User: The target is a PaaI family thioesterase from Betaproteobacteria.

Target sequence: MRFSDETLARHNANPLYRTTGIRLHSVFDGQAVSSLAPESSVCWPTPGQPHGGIVFTVMDTTMAFAALSNGEEGSGSATVDCSIQYTAPARQAPFQCQARTVSRTGRTAFVRAELVDAQGAVVALAQGTFRLFAPRAAAA

Starting binder: STIRFRFRAKESNSEEKMEKAVKKAKKLIEKAGLEDAVAFPANDHVFLNANDKDSAKRAYDIVMKELGDLLPANSAKRYSSD

In silico complex, binder last:
Amino acid sequence: MRFSDETLARHNANPLYRTTGIRLHSVFDGQAVSSLAPESSVCWPTPGQPHGGIVFTVMDTTMAFAALSNGEEGSGSATVDCSIQYTAPARQAPFQCQARTVSRTGRTAFVRAELVDAQGAVVALAQGTFRLFAPRAAAA
Amino acid sequence: STIRFRFRAKESNSEEKMEKAVKKAKKLIEKAGLEDAVAFPANDHVFLNANDKDSAKRAYDIVMKELGDLLPANSAKRYSSD
């Protein structure tokens, strides 16, 4: 499924995204794209470079949305495992994260992602395992 | 592999105009059947991802038409992730 502009705006209004500088741009067909224009408050200890935990956050959440794109509208997900390799200093914002579901077995999705800087250099790689949950039925 | 373009805006204080123009470009890209192409803003940049040369060229033309007033001519930089 594809996230509507309204759904994207709702996710982008969340406080985690607003305070870190993460934005979700597309969720479609097992893929998701986010950007990270890091707020100065999350660039510690090195000015201009997002903390590694923030890099993890953009990659984890982008992979989760990639997994959700293969589920029903209103589905949830939980991260089972997320591994990241910090391959180069994240110095040249803004960054973009592209995630793609590699494989799905039942309610389990295996996802990969990369984070590239404004010059196109890869600064992080990630892979994760996500559990998908059906939408909560109102009548149930 | 993904073909990526980066465009830098002429004026950073035009963020609202850029957001509206990028949103319109995204809709036109979708209408043109370029389902894997994505245009989005970040800071004073616009990024465009596409899966192949034909999709990249067509999506590029849409971006330049909708955002040309906000982007310098020949400002786009093509790059790819490996």

Every structure and binding outcome here comes from computation, not experiment.

Do F47→Q and Y79→E in the binder improve binding, or are they a liability?

Expert: They are a large predicted liability. The binder's strand residue F47 rests on the target's P94, while its loop residue Y79 hydrogen-bonds to the target's Q96 and lies against Q119 and G120. The variant has no reliable pose, perhaps because smaller polar side chains cannot replace those rings.

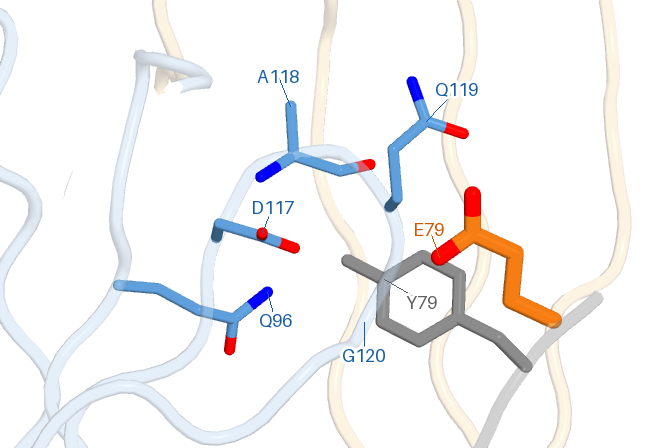
Y79→E overlaid on the earlier pose near target Q96, Q119 and G120, with the old side chain gray, the new one orange and target residues blue. Throughout, dashed lines are the polar contacts of just the one model drawn; the text follows the consensus of the predictions, so the two can differ.

User: Briefly: E35→L with S80→P, and binding?

Expert: Predicted binding improves, making this variant the incumbent. Both positions lie in loops. L35 keeps the backbone hydrogen bond to target R2 and the packing on target F28, whose ring may prefer a nonpolar neighbor. P80 loses serine's faint contact with target G120 but could stiffen its loop.

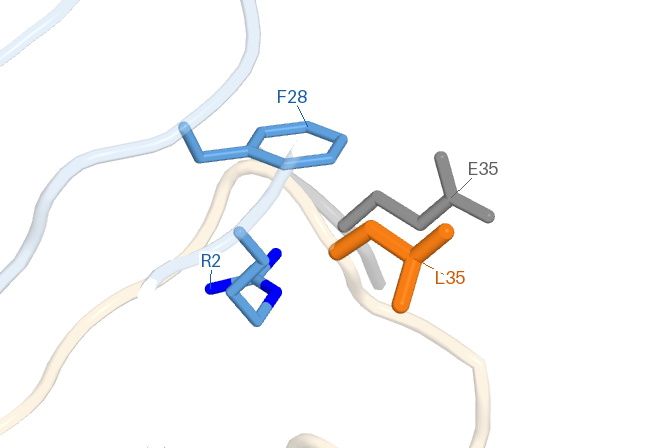
E35→L beside target R2 and F28.

User: True or false: compared with the incumbent, E30→R, D36→N, A42→D and Y79→W change binding very little.

Expert: False; predicted binding deteriorates sharply, leaving no trustworthy pose. Removing the like-charge pairing of helical E30 with target D5 sounds helpful, and D36 only grazes the target. However, D42 puts a charge where alanine meets target P94, and W79 adds bulk beside target Q119 and G120. Either could be responsible.

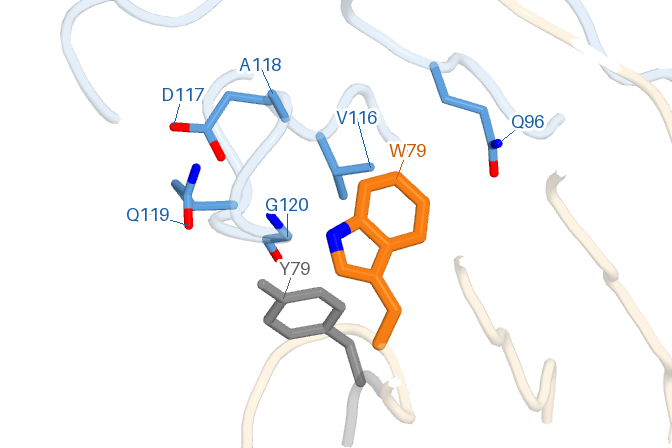
Y79→W near target Q96, Q119 and G120.

User: Could E19→A, A42→S and N49→H cost the binder some of its grip?

Expert: Yes, the modelled grip loosens greatly, and the pose becomes uncertain. In the incumbent, helical E19 forms a salt bridge with target R23, while the strand residues A42 and N49 pack on target P94 and hydrogen-bond to target Q96, respectively. Alanine cannot form that bridge, and the other replacements may fit poorly.

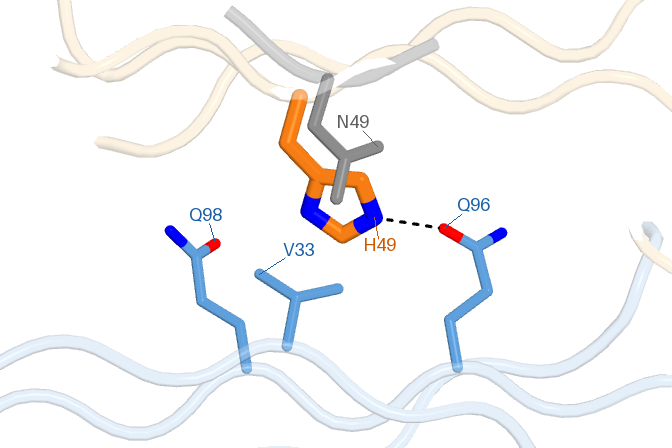
N49→H near target V33, Q96 and Q98.

User: Are E30→D, D36→F and F47→Q an improvement or a liability?

Expert: A severe liability in the prediction, with no dependable pose. D30 retains the negative charge that sits near target D5, F36 adds bulk to a loop at the interface's edge, and Q47 removes the ring from target P94. F47→Q now appears in two heavy losses, though never alone.

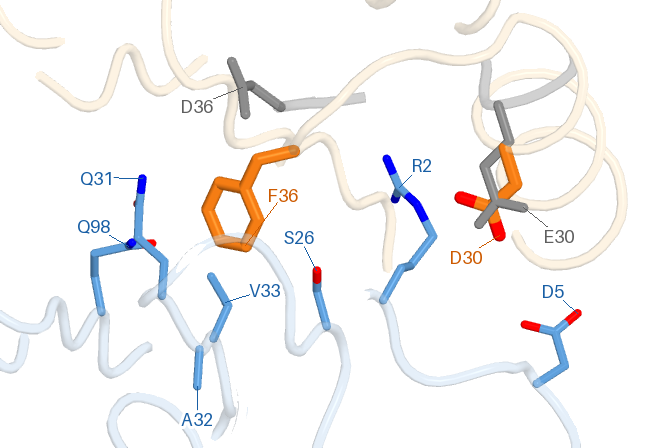
D36→F and E30→D near target R2, D5 and Q31.

User: What do L35→V, F40→S and P41→D do to binding?

Expert: They are predicted to impair it badly. The strand residue F40 covers the target's H25, V33, S35 and Q96; serine only touches H25 and hydrogen-bonds to Q96. Binder V35 keeps leucine's contacts. D41 gains a salt bridge with target R23 and backbone hydrogen bonds, but binder K26 loses its bridge to target D5. New polar bonds apparently cannot repay the lost coverage.

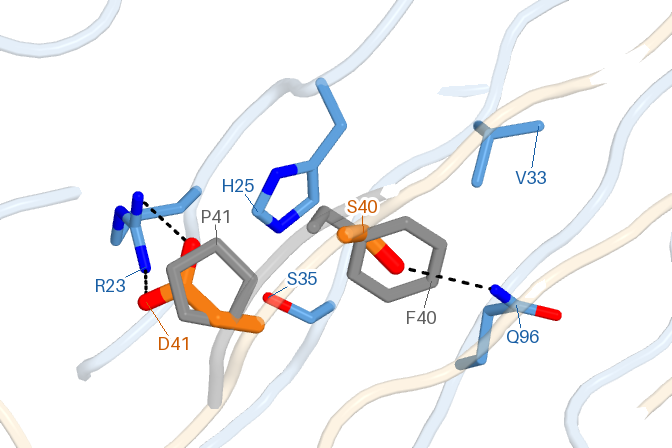
F40→S and P41→D beside target R23, H25, V33 and Q96.

User: True or false: I29→L, N74→G and Y79→L leave binding much as it is.

Expert: False; predicted binding improves, and this becomes the incumbent. Positions 29 and 74 make no lasting target contact, and L79 packs on target Q119 and G120 just as tyrosine does. Elsewhere, binder N51 gains a hydrogen bond to target R100, P80 settles on target G120, and S81 pairs backbones with target Q119. The smaller leucine may let this loop seat better.

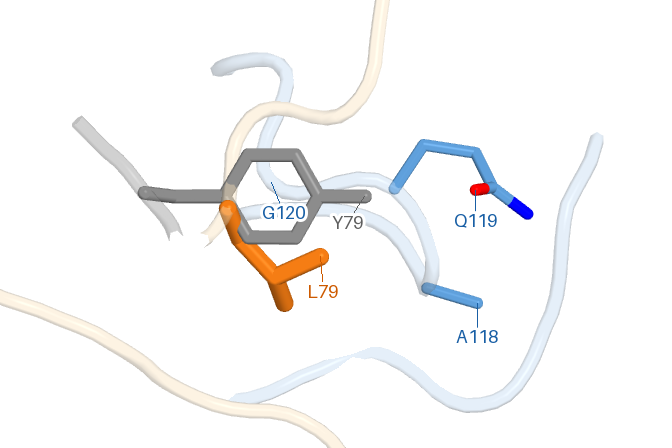
Y79→L beside target A118, Q119 and G120.

User: Could E15→A and D82→N weaken the grip?

Expert: No, the predicted grip stays about the same, so the incumbent stands. Helical position 15 has no steady contact either way. The terminal N82 newly hydrogen-bonds to the backbone of target G120 and touches target V122, but binder P80 and S81 lose their hold on target G120 and Q119. The changes seem to cancel.

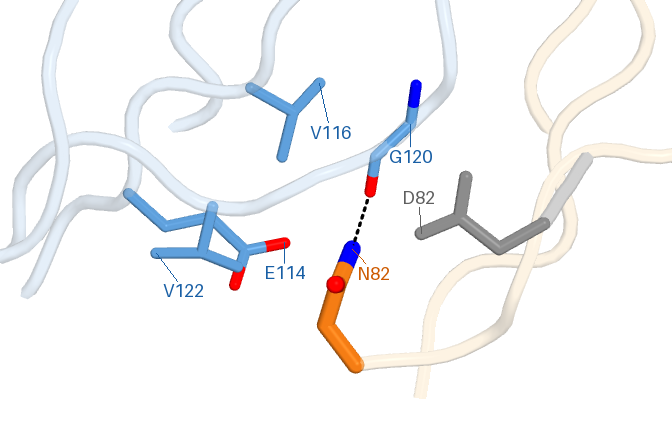
D82→N near target G120 and V122, with the old binder overlaid on the new pose.

User: Do R4→H, N43→M and S81→T help or hurt?

Expert: They hurt predicted binding greatly. From the binder's first strand, R4 hydrogen-bonds to the target's Q96 and Q98, forms a salt bridge with E114 and packs on V116. Histidine, shorter and mostly uncharged, keeps only the Q98 bond. In the loops, M43 loses target P94 and T81 loses target Q119.

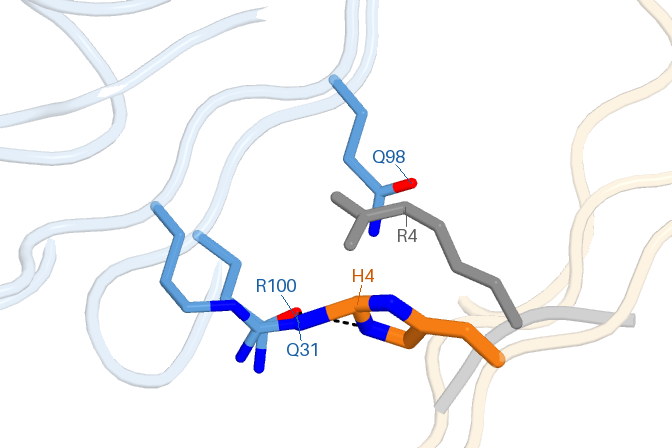
R4→H near target Q31, Q98 and R100, with the old binder overlaid on the new pose.

User: Briefly: K26→E, D36→N and A42→Y, and binding?

Expert: Predicted binding falls steeply. Reversing the charge of helical K26 breaks its salt bridge with target D5. N36 removes a like-charge pairing with target D29 but only brushes target F28, where aspartate packs. Y42 reaches target A37 as well as P94, yet binder N43 and N51 lose their contacts, so the ring may shift the binder.

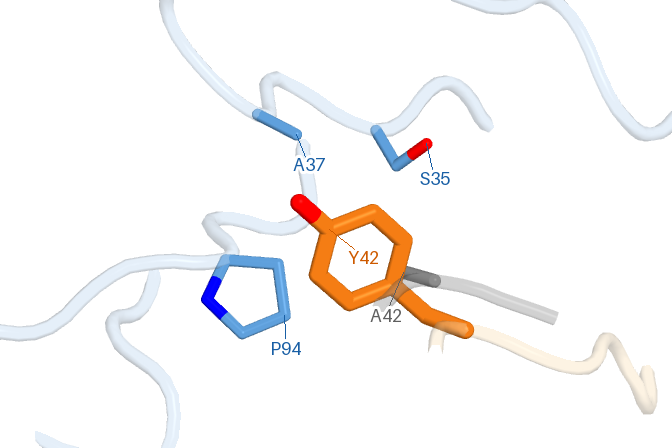
A42→Y beside target S35, A37 and P94.

User: True or false: T2→L, R6→E and A42→P make little difference.

Expert: False; modelled binding deteriorates drastically, with no credible pose. Binder T2 hydrogen-bonds to target Q98, which leucine's side chain cannot do. The strand residue R6 bonds to target Q119 and the backbone of A118, a donor role glutamate cannot fill. Proline at 42 may also distort its strand.

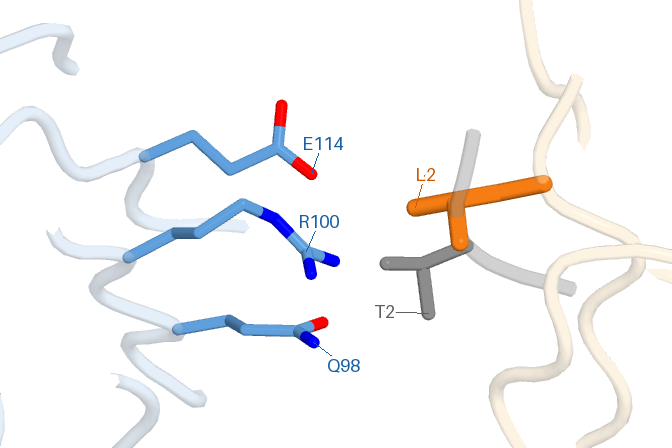
T2→L overlaid on the earlier pose near target Q98, R100 and E114.

User: Might R6→K, F40→H, N51→T and P80→S loosen the grip?

Expert: Yes, greatly, according to the prediction. K6 keeps the bond to target A118 but not Q119. H40 hydrogen-bonds to target H25 and Q96 but uncovers target V33 and S35, again trading packing for polarity. T51 loses target R100, S80 only skims target G120, and binder S81 releases target Q119.

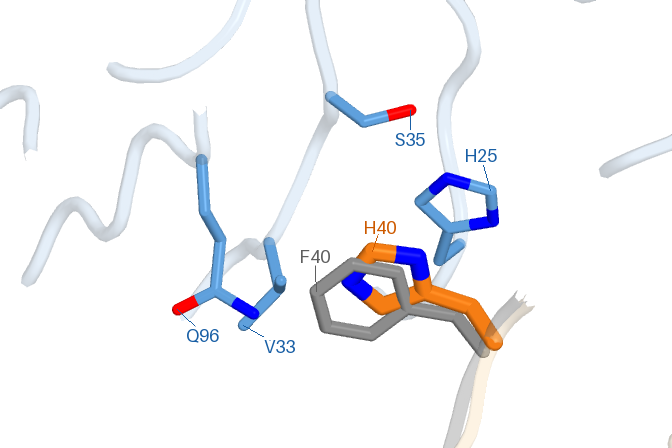
F40→H beside target H25, V33, S35 and Q96.

User: Do L35→S, V38→A and F40→Q improve binding, or are they a liability?

Expert: They are a major predicted liability, and no convincing pose emerges. In the incumbent, L35 covers target F28, the strand residue V38 covers target S26 and V33, and F40 covers the adjoining patch. Making them smaller or more polar probably strips away too much hydrophobic surface.

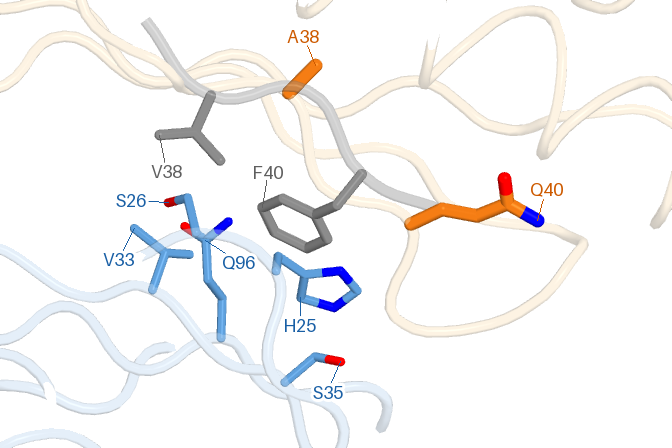
F40→Q and V38→A near target H25, S26 and V33.

User: How do A9→L, A39→V, H45→Y and L67→V affect binding?

Expert: They improve it in the prediction and are carried forward as the incumbent. The strand residue Y45 packs on target P94, where the incumbent's histidine had no steady contact. Aromatic rings sit well against proline, so this may explain the gain. The other substitutions make no lasting target contact but could help through the binder's fold.

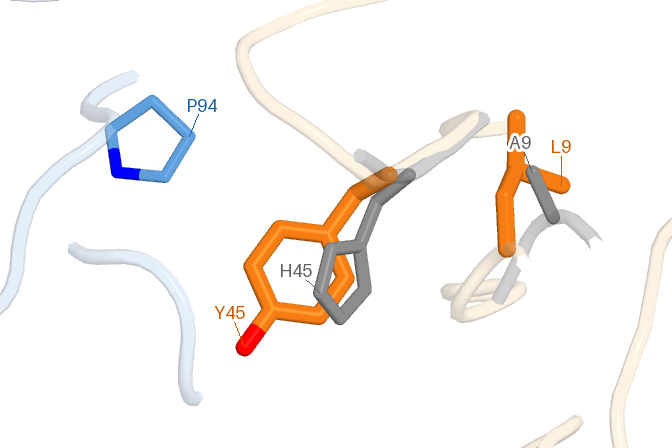
H45→Y and A9→L, with target P94.

User: True or false: R4→H with S81→V changes binding very little.

Expert: False; predicted binding deteriorates sharply. H4 holds target Q98 but loses Q96, E114 and V116. V81 gives up target Q119, and binder L79 and P80 detach too, despite new packing by binder R6 and Y45. Both variants with R4→H also alter S81, so their effects cannot be separated.

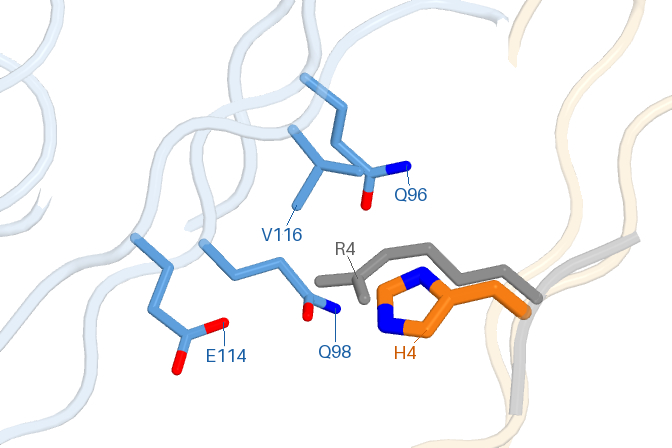
R4→H near target Q96, Q98, E114 and V116.

User: Could R6→K, L35→K, L79→M and S81→R cost some grip?

Expert: Yes, the predicted grip loosens. Both lysines preserve their predecessors' contacts, but M79, R81 and the unchanged P80 all lose touch with the target's Q119–G120 loop. That release of the binder's tail is the likeliest cause.

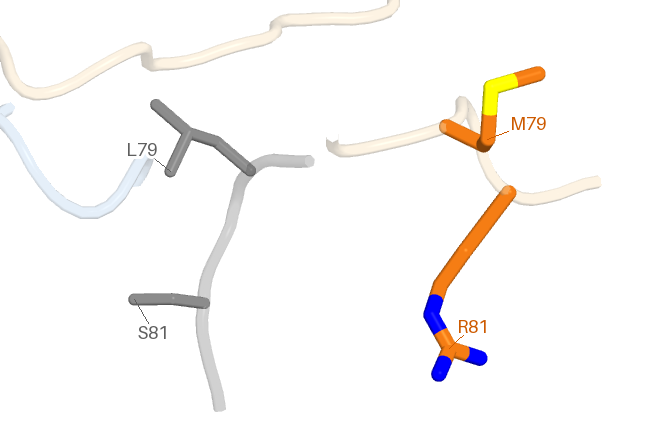
L79→M and S81→R, with the old binder overlaid on the new pose and no target residue close enough to draw.

User: Are R6→I, V38→N, Y45→I and L79→R a help or a liability?

Expert: A predicted liability. I6 replaces hydrogen bonds with packing on target A118, N38 loses target V33, and R79 leaves target Q119 and G120. Binder T2 also loses target Q98, and binder R4 loses target Q96. I45 keeps target P94 and adds A118, and binder F47 and N49 gain contacts, apparently without compensating.

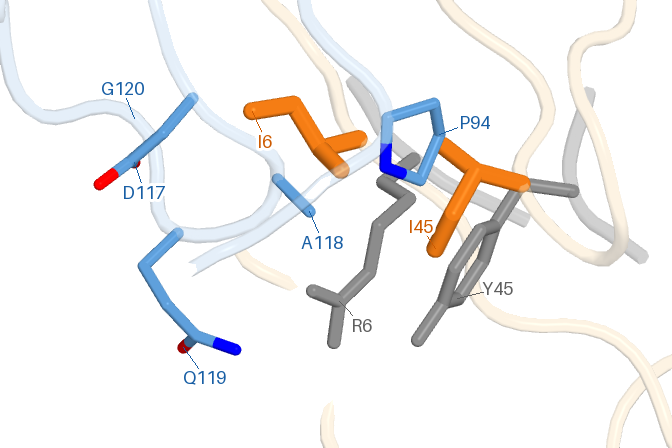
R6→I and Y45→I beside target P94, A118 and Q119.

User: Briefly: R4→I, N43→G, N49→F and L79→F, and binding?

Expert: Predicted binding is far weaker. I4 loses arginine's hydrogen bonds and salt bridge, and G43 hardly reaches target P94. F49 trades its bond to target Q96 for packing on V33, Q96 and Q98. F79 keeps leucine's contacts, but binder P80 and S81 let go. This polar patch seems to need hydrogen-bonding partners.

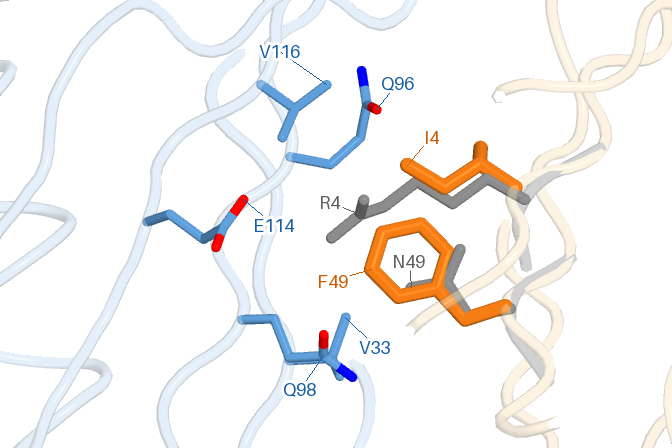
N49→F and R4→I near target Q96, Q98 and E114.

User: True or false: F40→Y, A42→K, F47→T and S81→E barely alter binding.

Expert: False; predicted binding deteriorates greatly, and the pose is unreliable. Y40 adds a hydroxyl to the ring covering target V33, K42 and T47 bring charge and polarity to positions facing target P94, and E81 replaces the serine bonded to target Q119. Without a dependable pose, the cause stays uncertain.

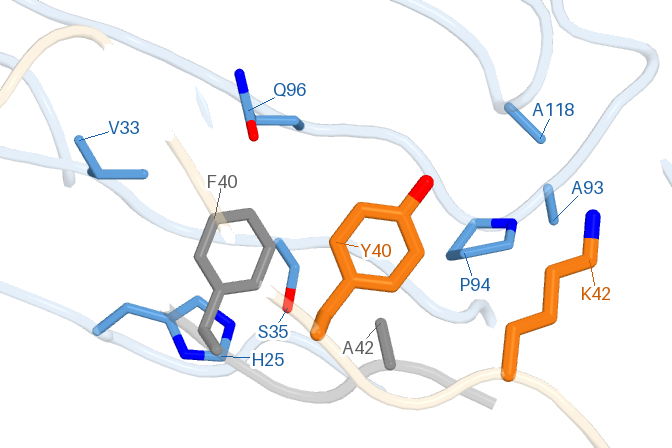
F40→Y and A42→K near target H25, V33, P94 and Q96.

User: Which design is best overall, and what does this target want?

Expert: The best carries A9→L, I29→L, E35→L, A39→V, H45→Y, L67→V, N74→G, Y79→L and S80→P. It has a confidently modelled interface and is predicted to bind far better than the start.

Final binder: STIRFRFRLKESNSEEKMEKAVKKAKKLLEKAGLLDAVVFPANDYVFLNANDKDSAKRAYDIVMKEVGDLLPAGSAKRLPSD

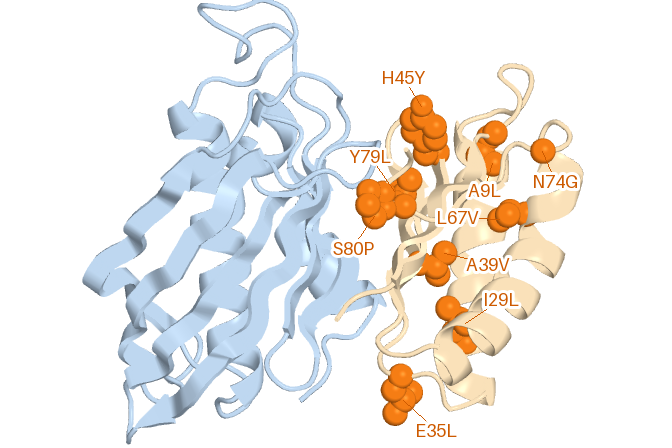
The final complex, with the target pale blue, the binder pale orange and side chains that differ from the start as orange spheres.

Because substitutions come in groups, each position's preference is an inference. The predictions favor hydrophobic binder residues across the target's sheet: F40 over H25 and V33, V38 over S26 and V33, and L35 against F28. Around target P94, they favor a small A42 with aromatic Y45 and F47.

The polar surface calls for matching partners: binder R4 for target Q96, Q98 and E114, with T2, N49 and N51 bonding nearby. Binder E19 and K26 supply opposite charges to target R23 and D5. The target's A118–G120 loop is best served by binder R6 and a compact L79–P80–S81 tail.

The predictions argue against polar replacements for F40 or F47, shorter side chains at 4, replacing A42, and tail changes that release target Q119 and G120.